Mutating an antibody Fv against a Solwaraspora monooxygenase family protein

A helical glutamine stood out at this site, with the antibody's CDR-H3 loop gathered around it and charged residues on either side. It belonged to the target, an antibiotic biosynthesis monooxygenase family protein (possibly a single domain) from an unclassified Solwaraspora. All structures and binding changes here were computed, not measured.

Target sequence: MAAPQTARAPEAPEASQTDQWPESATAYRVLLRMQVKAGQDDQFVRAWCSGAATIAAEAAQLGQSLSRSDTEPGVYYIVSDWTDEASFRDYEQSDRHQEHRARLHPYRESGSMSTMTVVAVRPADAAGPRAGDGAGPPAADGADR

Starting Fv: VH: QVQLQQSGADLVRPGASVKLSCTASGFKFTNHLMHWVKQRPEQGLEWIGRIKPRTGETKYAPKFQDKATLTADTSSNTAYLQLSSLTSEDTAVYYCGRGVSISSWGQGTTLTVSS VL: DIVMTQSQKLMSTSVGDRVSITCKASQIVDELVAWYQQKPGQSPKPLIYLASVRRTGVPDRFTGSGSGTDFTLTINNVQSDDLADYFCLQYEVEPLTFGAGTKLELK

Modelled complex:
């Protein structure tokens, strides 16, 4: 039930804006582990990217990422966040999910799923880190990193 | 609440065609796969195929490729199974189902092909 | 086509027992297996999907396990209402294929 972000939050407007990390902190999170067939990493990544826009259009979808494991050869992880479990389960049964799975299937050997609920979030401080930071503050992409 | 209401029992002659219906409510019809499954008395379940109501795209099990035709009418939220050139082997209960894992089932339609 | 084998066609049990119904896939299907209960004259009732995820309203005494090719539906504390046919389904690859079923009856 924690809402929001930064006690450091500035005055009325900025404090309100920096507290826009809402109950998405309580998101329903799906973690997929995919073993990709040897030599087909590039094809798998391209297939995922080509289908990702469809998933991003789901109203209950809060975001997703594809990561390559640094320690498990050929393994990729997909993290996707949803507003609630019921919405994810409805998507899971949909034709759009079937199409996304079908795009990936030729390039993967196996897969598994874990689900979880995000129970707390601590956003990074917006003001930028102190040490050594006087040099080159990348102002922009606050959400980066 | 997801509901799949199927058409009533039918008795038909060999060689004829029949069209079975499955009317959906409680979910967005165009967002999910619709499946058809055959069950003969004292036998297991056989997947006939599925349709994507959004696009009309179908997939059939090989043994039903020349027997079954799946269609969907998005204005009435109804999926159809048409069976042609009926024989006694087509006597069965036919179910419709929704979703990737077939998460909801209709009540079934008994088809009897009487020689 | 992927063959789903339920090696036991008939299993006899007693109320209160633990029963395990098995299903073996001829190829890897990951966790994409569902389990159904069917009583005479009724449509299949979904119990479990994704090998182990229980459908809403299904009692805790029904559990699913397995991945890859070997899957198990376990019924703890069997009750008379659990006497039925049980089918597995793989939905990893089209065409979808069902096991032939396991009938659970009282001793």
């Amino acid at each position: 039930m924690a809402a929001p972000q930064t006690a450091r939050a500035p005055e009325a407007p900025e404090a309100s804006q920096t507290d826009q990390w809402p109950e998405s902190a309580t998101a329903y999170r799906v973690l997929l582990r995919m073993q990709v067939k040897a030599g087909q990493d590039d094809q798998f990544v391209r297939a995922w990217c080509s289908g990702a826009a469809t998933i991003a259009a789901e109203a209950a979808q809060l975001g997703q990422s594809l990561s390559r494991s640094d320690t498990e050869p050929g393994v990729y992880y997909i993290v996707s966040d949803w507003t609630d479990e019921a919405s994810f389960r409805d998507y899971e049964q949909s034709d759009r999910h079937q199409e996304h799975r079908a795009r990936l299937h030729p390039y993967r050997e196996s897969g598994s799923m874990s689900t979880m609920t995000v129970v707390a979030v601590r956003p990074a401080d917006a003001a930028g880190p102190r040490a050594g930071d006087g040099a080159g503050p990348p102002a922009a992409d606050g959400a980066d990193r | 609440q997801v509901q799949l209401q199927q058409s009533g029992a039918d008795l038909v002659r060999p060689g004829a065609s029949v069209k079975l219906s499955c009317t959906a409510s409680g979910f967005k019809f165009t967002n999910h796969l619709m499946h058809w499954v055959k069950q003969r008395p004292e036998q297991g379940l056989e997947w006939i195929g599925r349709i994507k109501p959004r696009t009309g795209e179908t997939k059939y099990a090989p043994k039903f490729q020349d027997k079954a035709t799946l269609t969907a009418d998005t204005s009435s939220n109804t999926a159809y199974l048409q069976l042609s050139s009926l024989t006694s082997e087509d006597t069965a209960v036919y179910y419709c189902g929704r979703g990737v894992s077939i998460s909801s089932w209709g009540q079934g339609t008994t088809l009897t092909v009487s020689s | 086509d992927i063959v789903m084998t339920q090696s036991q066609k008939l299993m006899s049990t007693s109320v209160g027992d633990r029963v395990s119904i098995t299903c073996k896939a001829s190829q890897i299907v990951d966790e994409l297996v569902a389990w159904y209960q069917q009583k005479p004259g009724q449509s299949p009732k979904p119990l479990i999907y994704l090998a182990s995820v229980r459908r809403t309203g299904v009692p805790d005494r029904f559990t699913g396990s397995g991945s890859g090719t070997d899957f198990t539906l376990t019924i703890n504390n069997v009750q008379s209402d659990d006497l039925a046919d049980y089918f597995c389904l793989q939905y990893e690859v089209e065409p979808l294929t069902f096991g032939a079923g396991t009938k659970l009856e009282l001793k």

Numbering runs sequentially along each chain, not by an antibody scheme. Each trial was made on the best design so far, which I call the template.

In trial 1, binding with heavy-chain p.Asn31Gln/light-chain p.Tyr49Lys was predicted to worsen sharply. The asparagine had made backbone hydrogen bonds to target Asp95 and Arg96, and the tyrosine had hydrogen-bonded to target Arg89 and Glu92. The variant could not be placed reliably. Lysine near Arg89 may have been repelled, but either mutation could have been responsible.

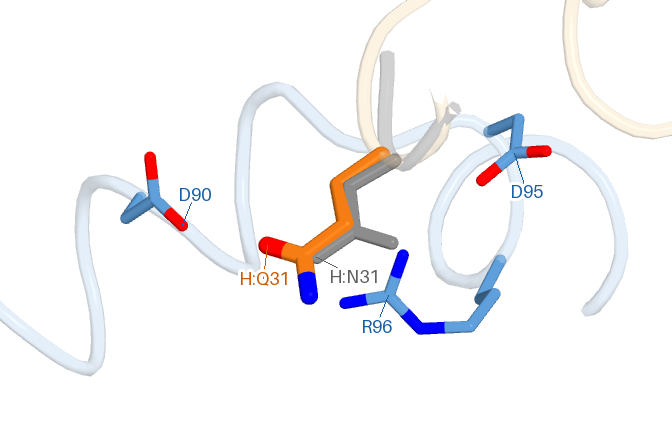
Heavy-chain p.Asn31Gln laid onto the earlier pose, with the old side chain gray, the new one orange, and target Asp90, Asp95 and Arg96 blue. Throughout, dashed lines are the polar contacts of just the one model drawn; the description keeps to bonds found in a majority of the models.

In trial 2, heavy-chain p.Val100Gly reduced predicted binding. This CDR-H3 valine had rested against target Gln93 and held it through backbone hydrogen bonds. No dependable pose emerged, but glycine plausibly removed packing and loosened the loop.

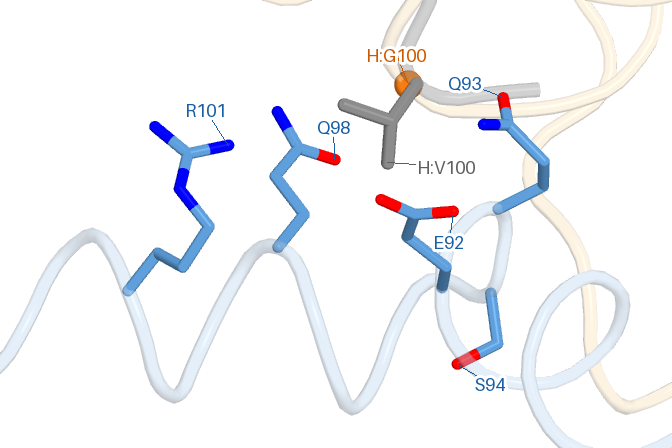
Heavy-chain p.Val100Gly beside target Gln93, Ser94 and Gln98.

The CDR-H1 mutation of trial 3, heavy-chain p.Asn31Lys, strengthened modelled binding and was kept. Lysine gave up the asparagine's contacts with target Arg96 but retained the backbone bond to Asp95, lay against Ser94 and formed salt bridges with Glu58 and Asp90. A long, positive side chain apparently suited this acidic patch.

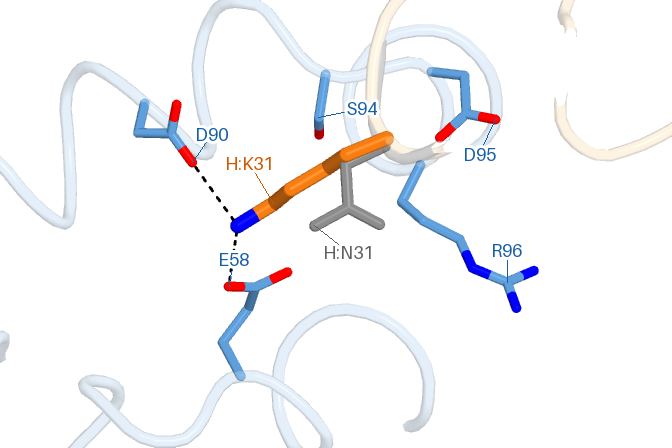
Heavy-chain p.Asn31Lys among target Glu58, Asp90, Ser94 and Asp95.

Under heavy-chain p.Ile102Leu/light-chain p.Leu32Val, trial 4's predicted interface became neither stronger nor weaker, so the template stayed. Heavy-chain position 102 only grazed target Gln93 either way. The shorter light-chain valine lost contact with target Arg101, perhaps offset by new packing elsewhere.

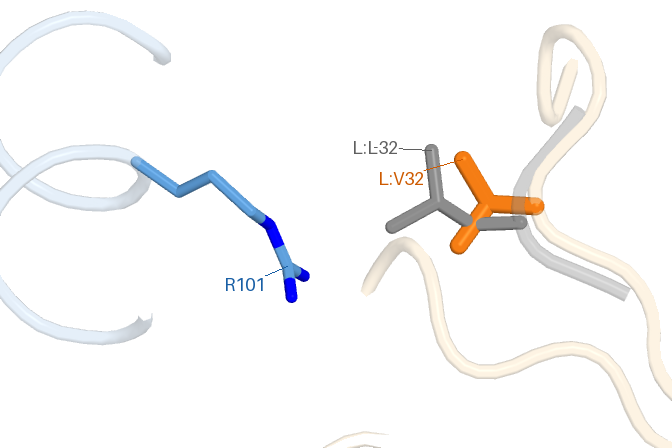
Light-chain p.Leu32Val next to target Arg101.

Predicted binding with heavy-chain p.Val100Ile/light-chain p.Val53Ile worsened in trial 5. Heavy-chain Ile100 kept the backbone bonds to target Gln93 and also reached His97 and Gln98, while light-chain position 53 stayed peripheral. Light-chain Glu31 lost a hydrogen bond to the target Met113 backbone, but the contacts did not clearly explain the decline.

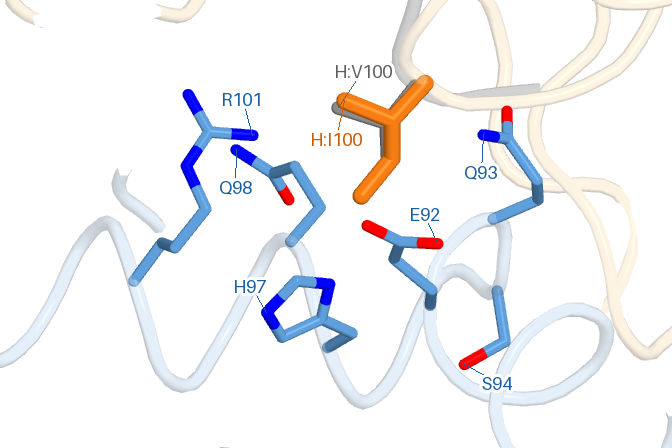
Heavy-chain p.Val100Ile with target Gln93, His97 and Gln98.

In trial 6, heavy-chain p.Lys31Asn/light-chain p.Ile28Lys greatly reduced computed binding, leaving no trustworthy pose. Undoing trial 3 presumably sacrificed the salt bridges to target Glu58 and Asp90. Light-chain Ile28 had made no lasting contact, and its replacement's share of the damage was unclear.

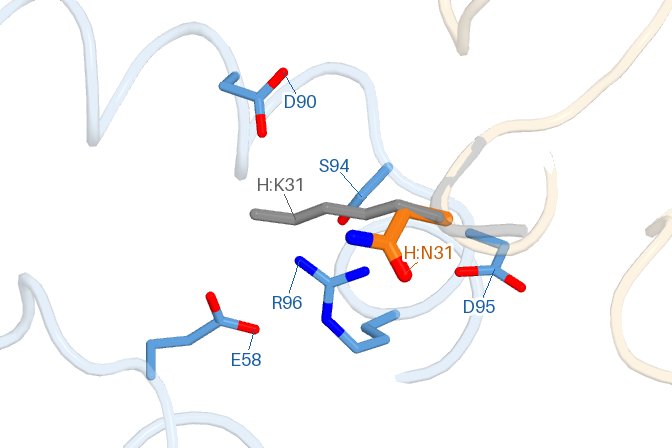
Heavy-chain p.Lys31Asn near target Glu58, Asp90 and Asp95.

Trial 7's framework and CDR-L2 pair, light-chain p.Tyr49Val/p.Val53Leu, left predicted binding about level and was not kept. The tyrosine had only brushed the target in this template, so there was probably little to lose when valine fell out of contact. Light-chain Leu53 reached target Arg89, while packing against target Arg101 and Met113 disappeared elsewhere.

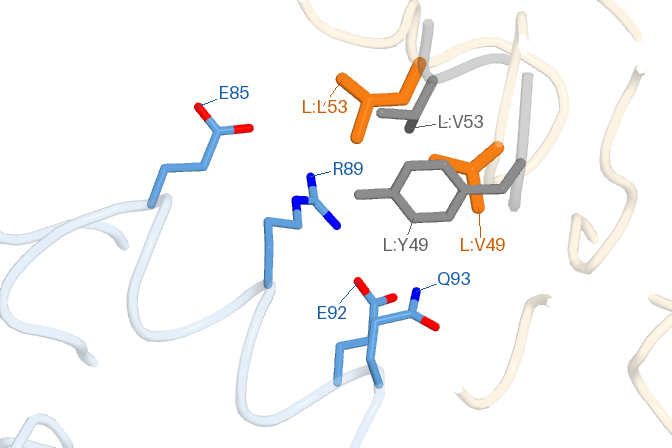
Light-chain p.Tyr49Val/p.Val53Leu with target Glu85, Arg89, Glu92 and Gln93.

Under heavy-chain p.Ser101His/light-chain p.Leu50Ile, the modelled interface became weaker in trial 8. Histidine replaced the serine's hydrogen bonds to target Gln93 with simple packing, and heavy-chain Val100 lost a backbone bond there too, although other residues gained bonds. Isoleucine touched target Met113 as leucine had, making histidine the likelier, though unproven, cause.

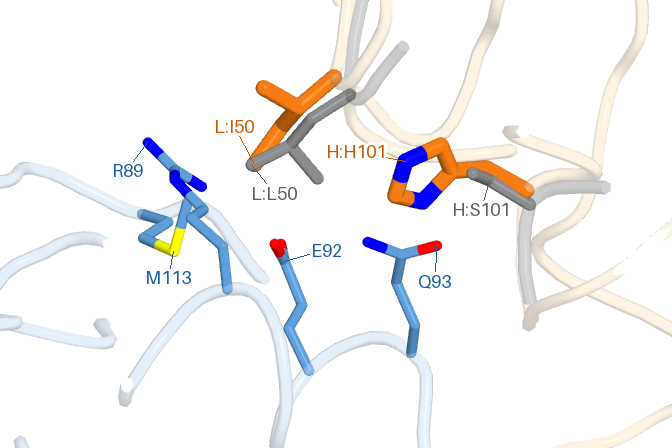
Light-chain p.Leu50Ile and heavy-chain p.Ser101His with target Gln93 and Met113.

Binding with light-chain p.Leu32Glu/p.Leu50Ala was predicted to improve in trial 9, and both mutations entered the template. Glutamate preserved the leucine's packing against target Arg101 and added a salt bridge, while alanine let go of target Met113. Charge pairing was the natural explanation, although neither mutation was tested alone.

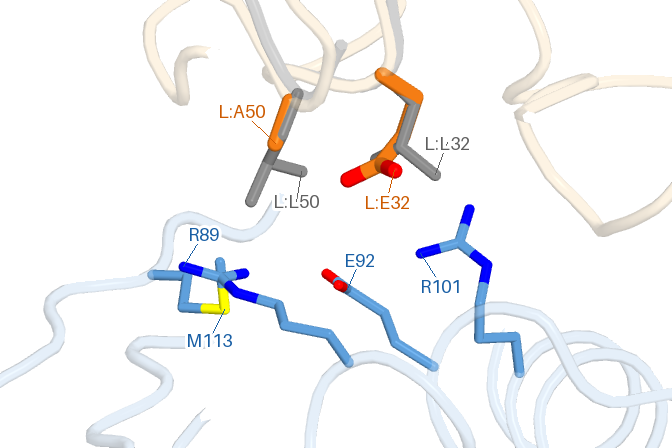
Light-chain p.Leu32Glu/p.Leu50Ala with target Arg101 and Met113.

In trial 10, light-chain p.Tyr49Glu/p.Glu92Tyr boosted predicted binding and was carried forward. Light-chain position 49 traded hydrogen bonds to target Arg89 and Glu92 for one to Gln93, despite sitting near the like charge of target Glu92. Light-chain position 92 surrendered salt bridges to target Arg101 and Arg108, instead packing against His105 and bonding to Arg101 through its own backbone. Aromatic packing may have been worth more with light-chain Glu32 already supplying negative charge nearby.

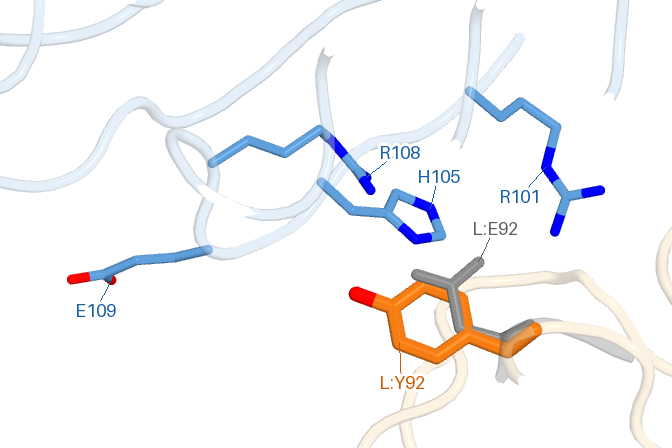
Light-chain p.Glu92Tyr beside target Arg101, His105 and Arg108.

Trial 11's CDR-H2 and CDR-H3 pair, heavy-chain p.Arg54Asp/p.Val100Gln, severely weakened modelled binding, and no convincing pose was found. The arginine had formed a salt bridge with target Asp95, which aspartate would probably repel. Glutamine may also have fitted poorly where the compact valine met target Gln93 and Gln98.

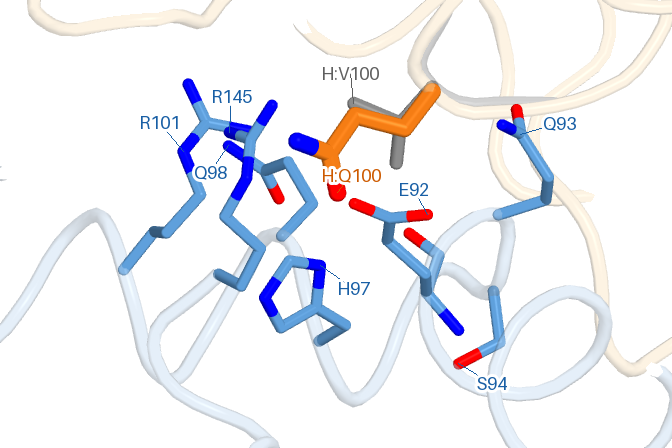
Heavy-chain p.Val100Gln near target Gln93, His97 and Gln98.

Under heavy-chain p.Gly99Glu/light-chain p.Asp30Gln, trial 12's predicted interface became far weaker. The glycine had skimmed target Gln93, while the aspartate had paired with target Arg108 and contacted Ser110 and Gly111. Without a reliable pose, crowding in CDR-H3 was only one possible explanation.

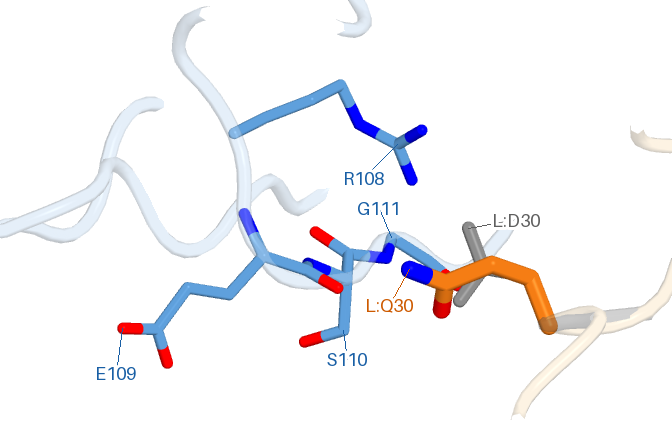
Light-chain p.Asp30Gln laid onto the earlier pose beside target Arg108, Ser110 and Gly111.

Computed binding with heavy-chain p.Leu33Met/p.Gly99Asp worsened greatly in trial 13. Methionine retained the leucine's contacts with target Asp95 and Gln98. Aspartate pressed against target Gln93, while heavy-chain His32 lost its packing there and on Ser94, along with its bond to the Asp90 backbone. Together with trial 12, this suggested that heavy-chain position 99 had little tolerance for bulk or negative charge.

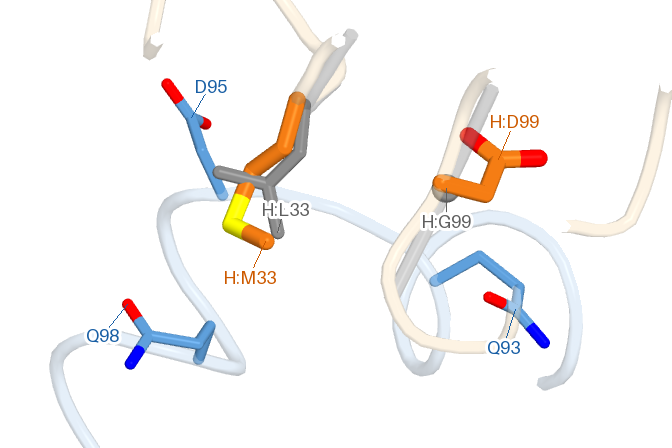
Heavy-chain p.Leu33Met/p.Gly99Asp with target Gln93, Asp95 and Gln98.

In trial 14, heavy-chain p.His32Arg/p.Ser101Gly reduced predicted binding steeply. Arginine made a salt bridge to target Asp90, where histidine had hydrogen-bonded, but heavy-chain Lys31 lost its bridges to target Glu58 and Asp90. The adjacent positive charges may have competed. Glycine also removed the serine's side-chain bond to target Gln93.

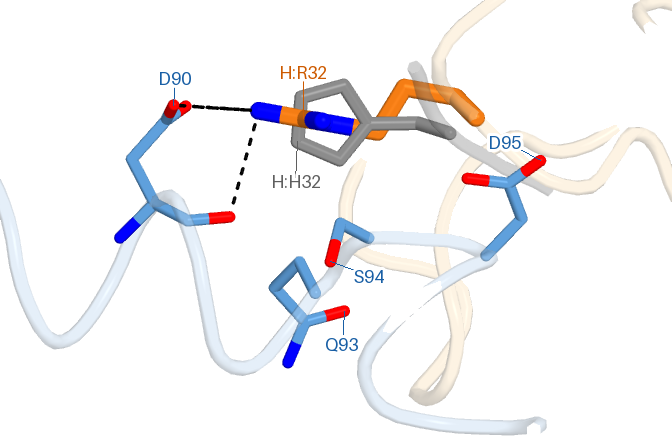
Heavy-chain p.His32Arg beside target Asp90, Gln93 and Ser94.

Trial 15's CDR-H3 and CDR-L1 pair, heavy-chain p.Ser103Ala/light-chain p.Asp30Ala, strengthened modelled binding and became the template. The heavy-chain alanine touched target Gln93 as serine had, while the light-chain alanine gave up a salt bridge to target Arg108 and a hydrogen bond to Gly111. Those changes did not explain the gain. New packing elsewhere may have helped: heavy-chain Lys31 and His32 met target Asp90, and light-chain Ile28 met target Glu109.

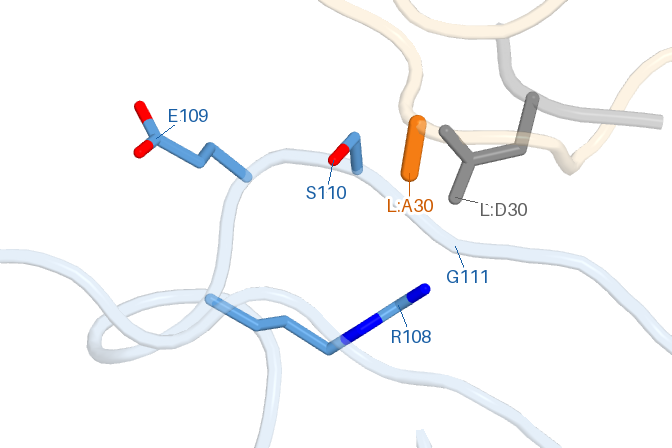
Light-chain p.Asp30Ala alongside target Arg108, Glu109, Ser110 and Gly111.

Under heavy-chain p.Arg54Trp/p.Arg98Thr, the computed interface became much weaker in trial 16. Tryptophan lay against target Asp95 but could not reproduce the salt bridge, although heavy-chain Lys52 picked one up. Heavy-chain Arg98 had hardly contacted the target in this template, so any effect of threonine was probably indirect. Heavy-chain Lys31 also lost its bridge to target Glu58.

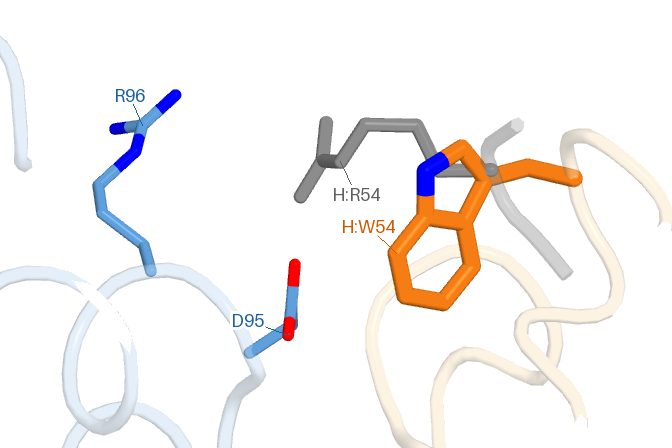
Heavy-chain p.Arg54Trp with target Asp95 and Arg96.

Predicted binding with heavy-chain p.Ala103Pro held roughly steady in trial 17, and the template kept alanine. Both side chains rested against target Gln93. Heavy-chain Val100 lost its backbone-to-backbone bond with that residue, at no evident cost.

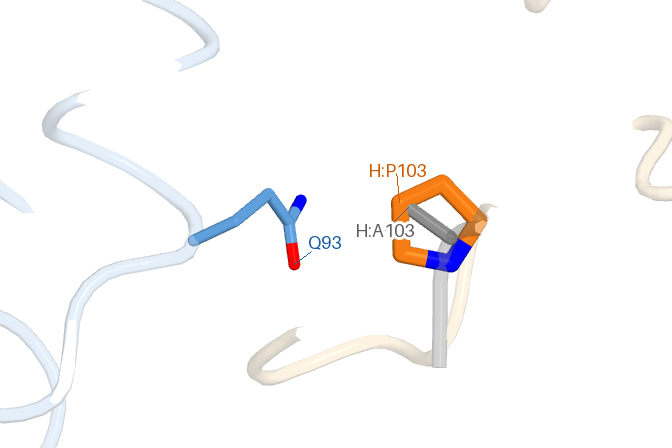
Heavy-chain p.Ala103Pro next to target Gln93.

The best design overall came from trial 15 and was predicted to bind far better than the start, with a confidently modelled interface. It carried heavy-chain p.Asn31Lys/p.Ser103Ala and light-chain p.Asp30Ala/p.Leu32Glu/p.Tyr49Glu/p.Leu50Ala/p.Glu92Tyr.

Final Fv: VH: QVQLQQSGADLVRPGASVKLSCTASGFKFTKHLMHWVKQRPEQGLEWIGRIKPRTGETKYAPKFQDKATLTADTSSNTAYLQLSSLTSEDTAVYYCGRGVSIASWGQGTTLTVSS VL: DIVMTQSQKLMSTSVGDRVSITCKASQIVAEEVAWYQQKPGQSPKPLIEAASVRRTGVPDRFTGSGSGTDFTLTINNVQSDDLADYFCLQYYVEPLTFGAGTKLELK

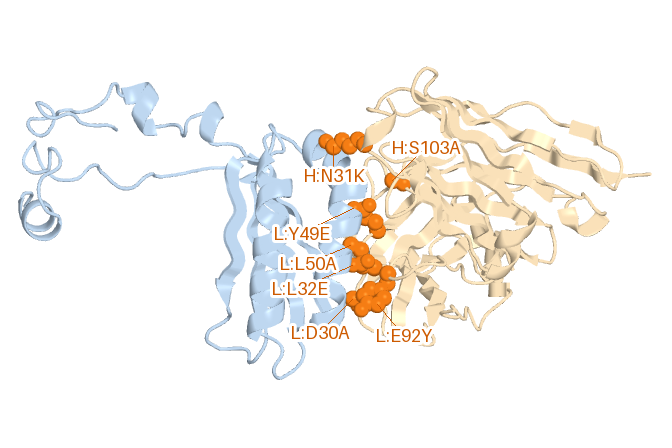
The whole final complex, with the target pale blue, the binder pale orange and the side chains that differ from the start as orange spheres.

The predictions favored positive heavy-chain residues facing the target's acidic patch: Lys31 toward target Glu58 and Asp90, Arg54 toward target Asp95, and the never-mutated Lys52 toward target Glu99. Heavy-chain Lys31 was the only gain isolated by a single mutation. Around target Gln93, they favored heavy-chain His32 and a compact CDR-H3, with Gly99 leaving room, Val100 supplying packing and backbone bonds, and Ser101 offering a small hydrogen-bonding side chain.

On the light chain, they favored acidic Glu31 and Glu32 facing the target's Arg101 and Arg108 patch, aromatic Tyr92 against target His105, Glu49 reaching target Arg89 and Gln93, and alanines at positions 30 and 50, although all the gains on this chain came in pairs. They argued against replacing heavy-chain Val100 or Ser101, putting an acid at heavy-chain position 99, adding arginine beside heavy-chain Lys31, or removing the positive charge of heavy-chain Arg54, again mostly on evidence from paired mutations.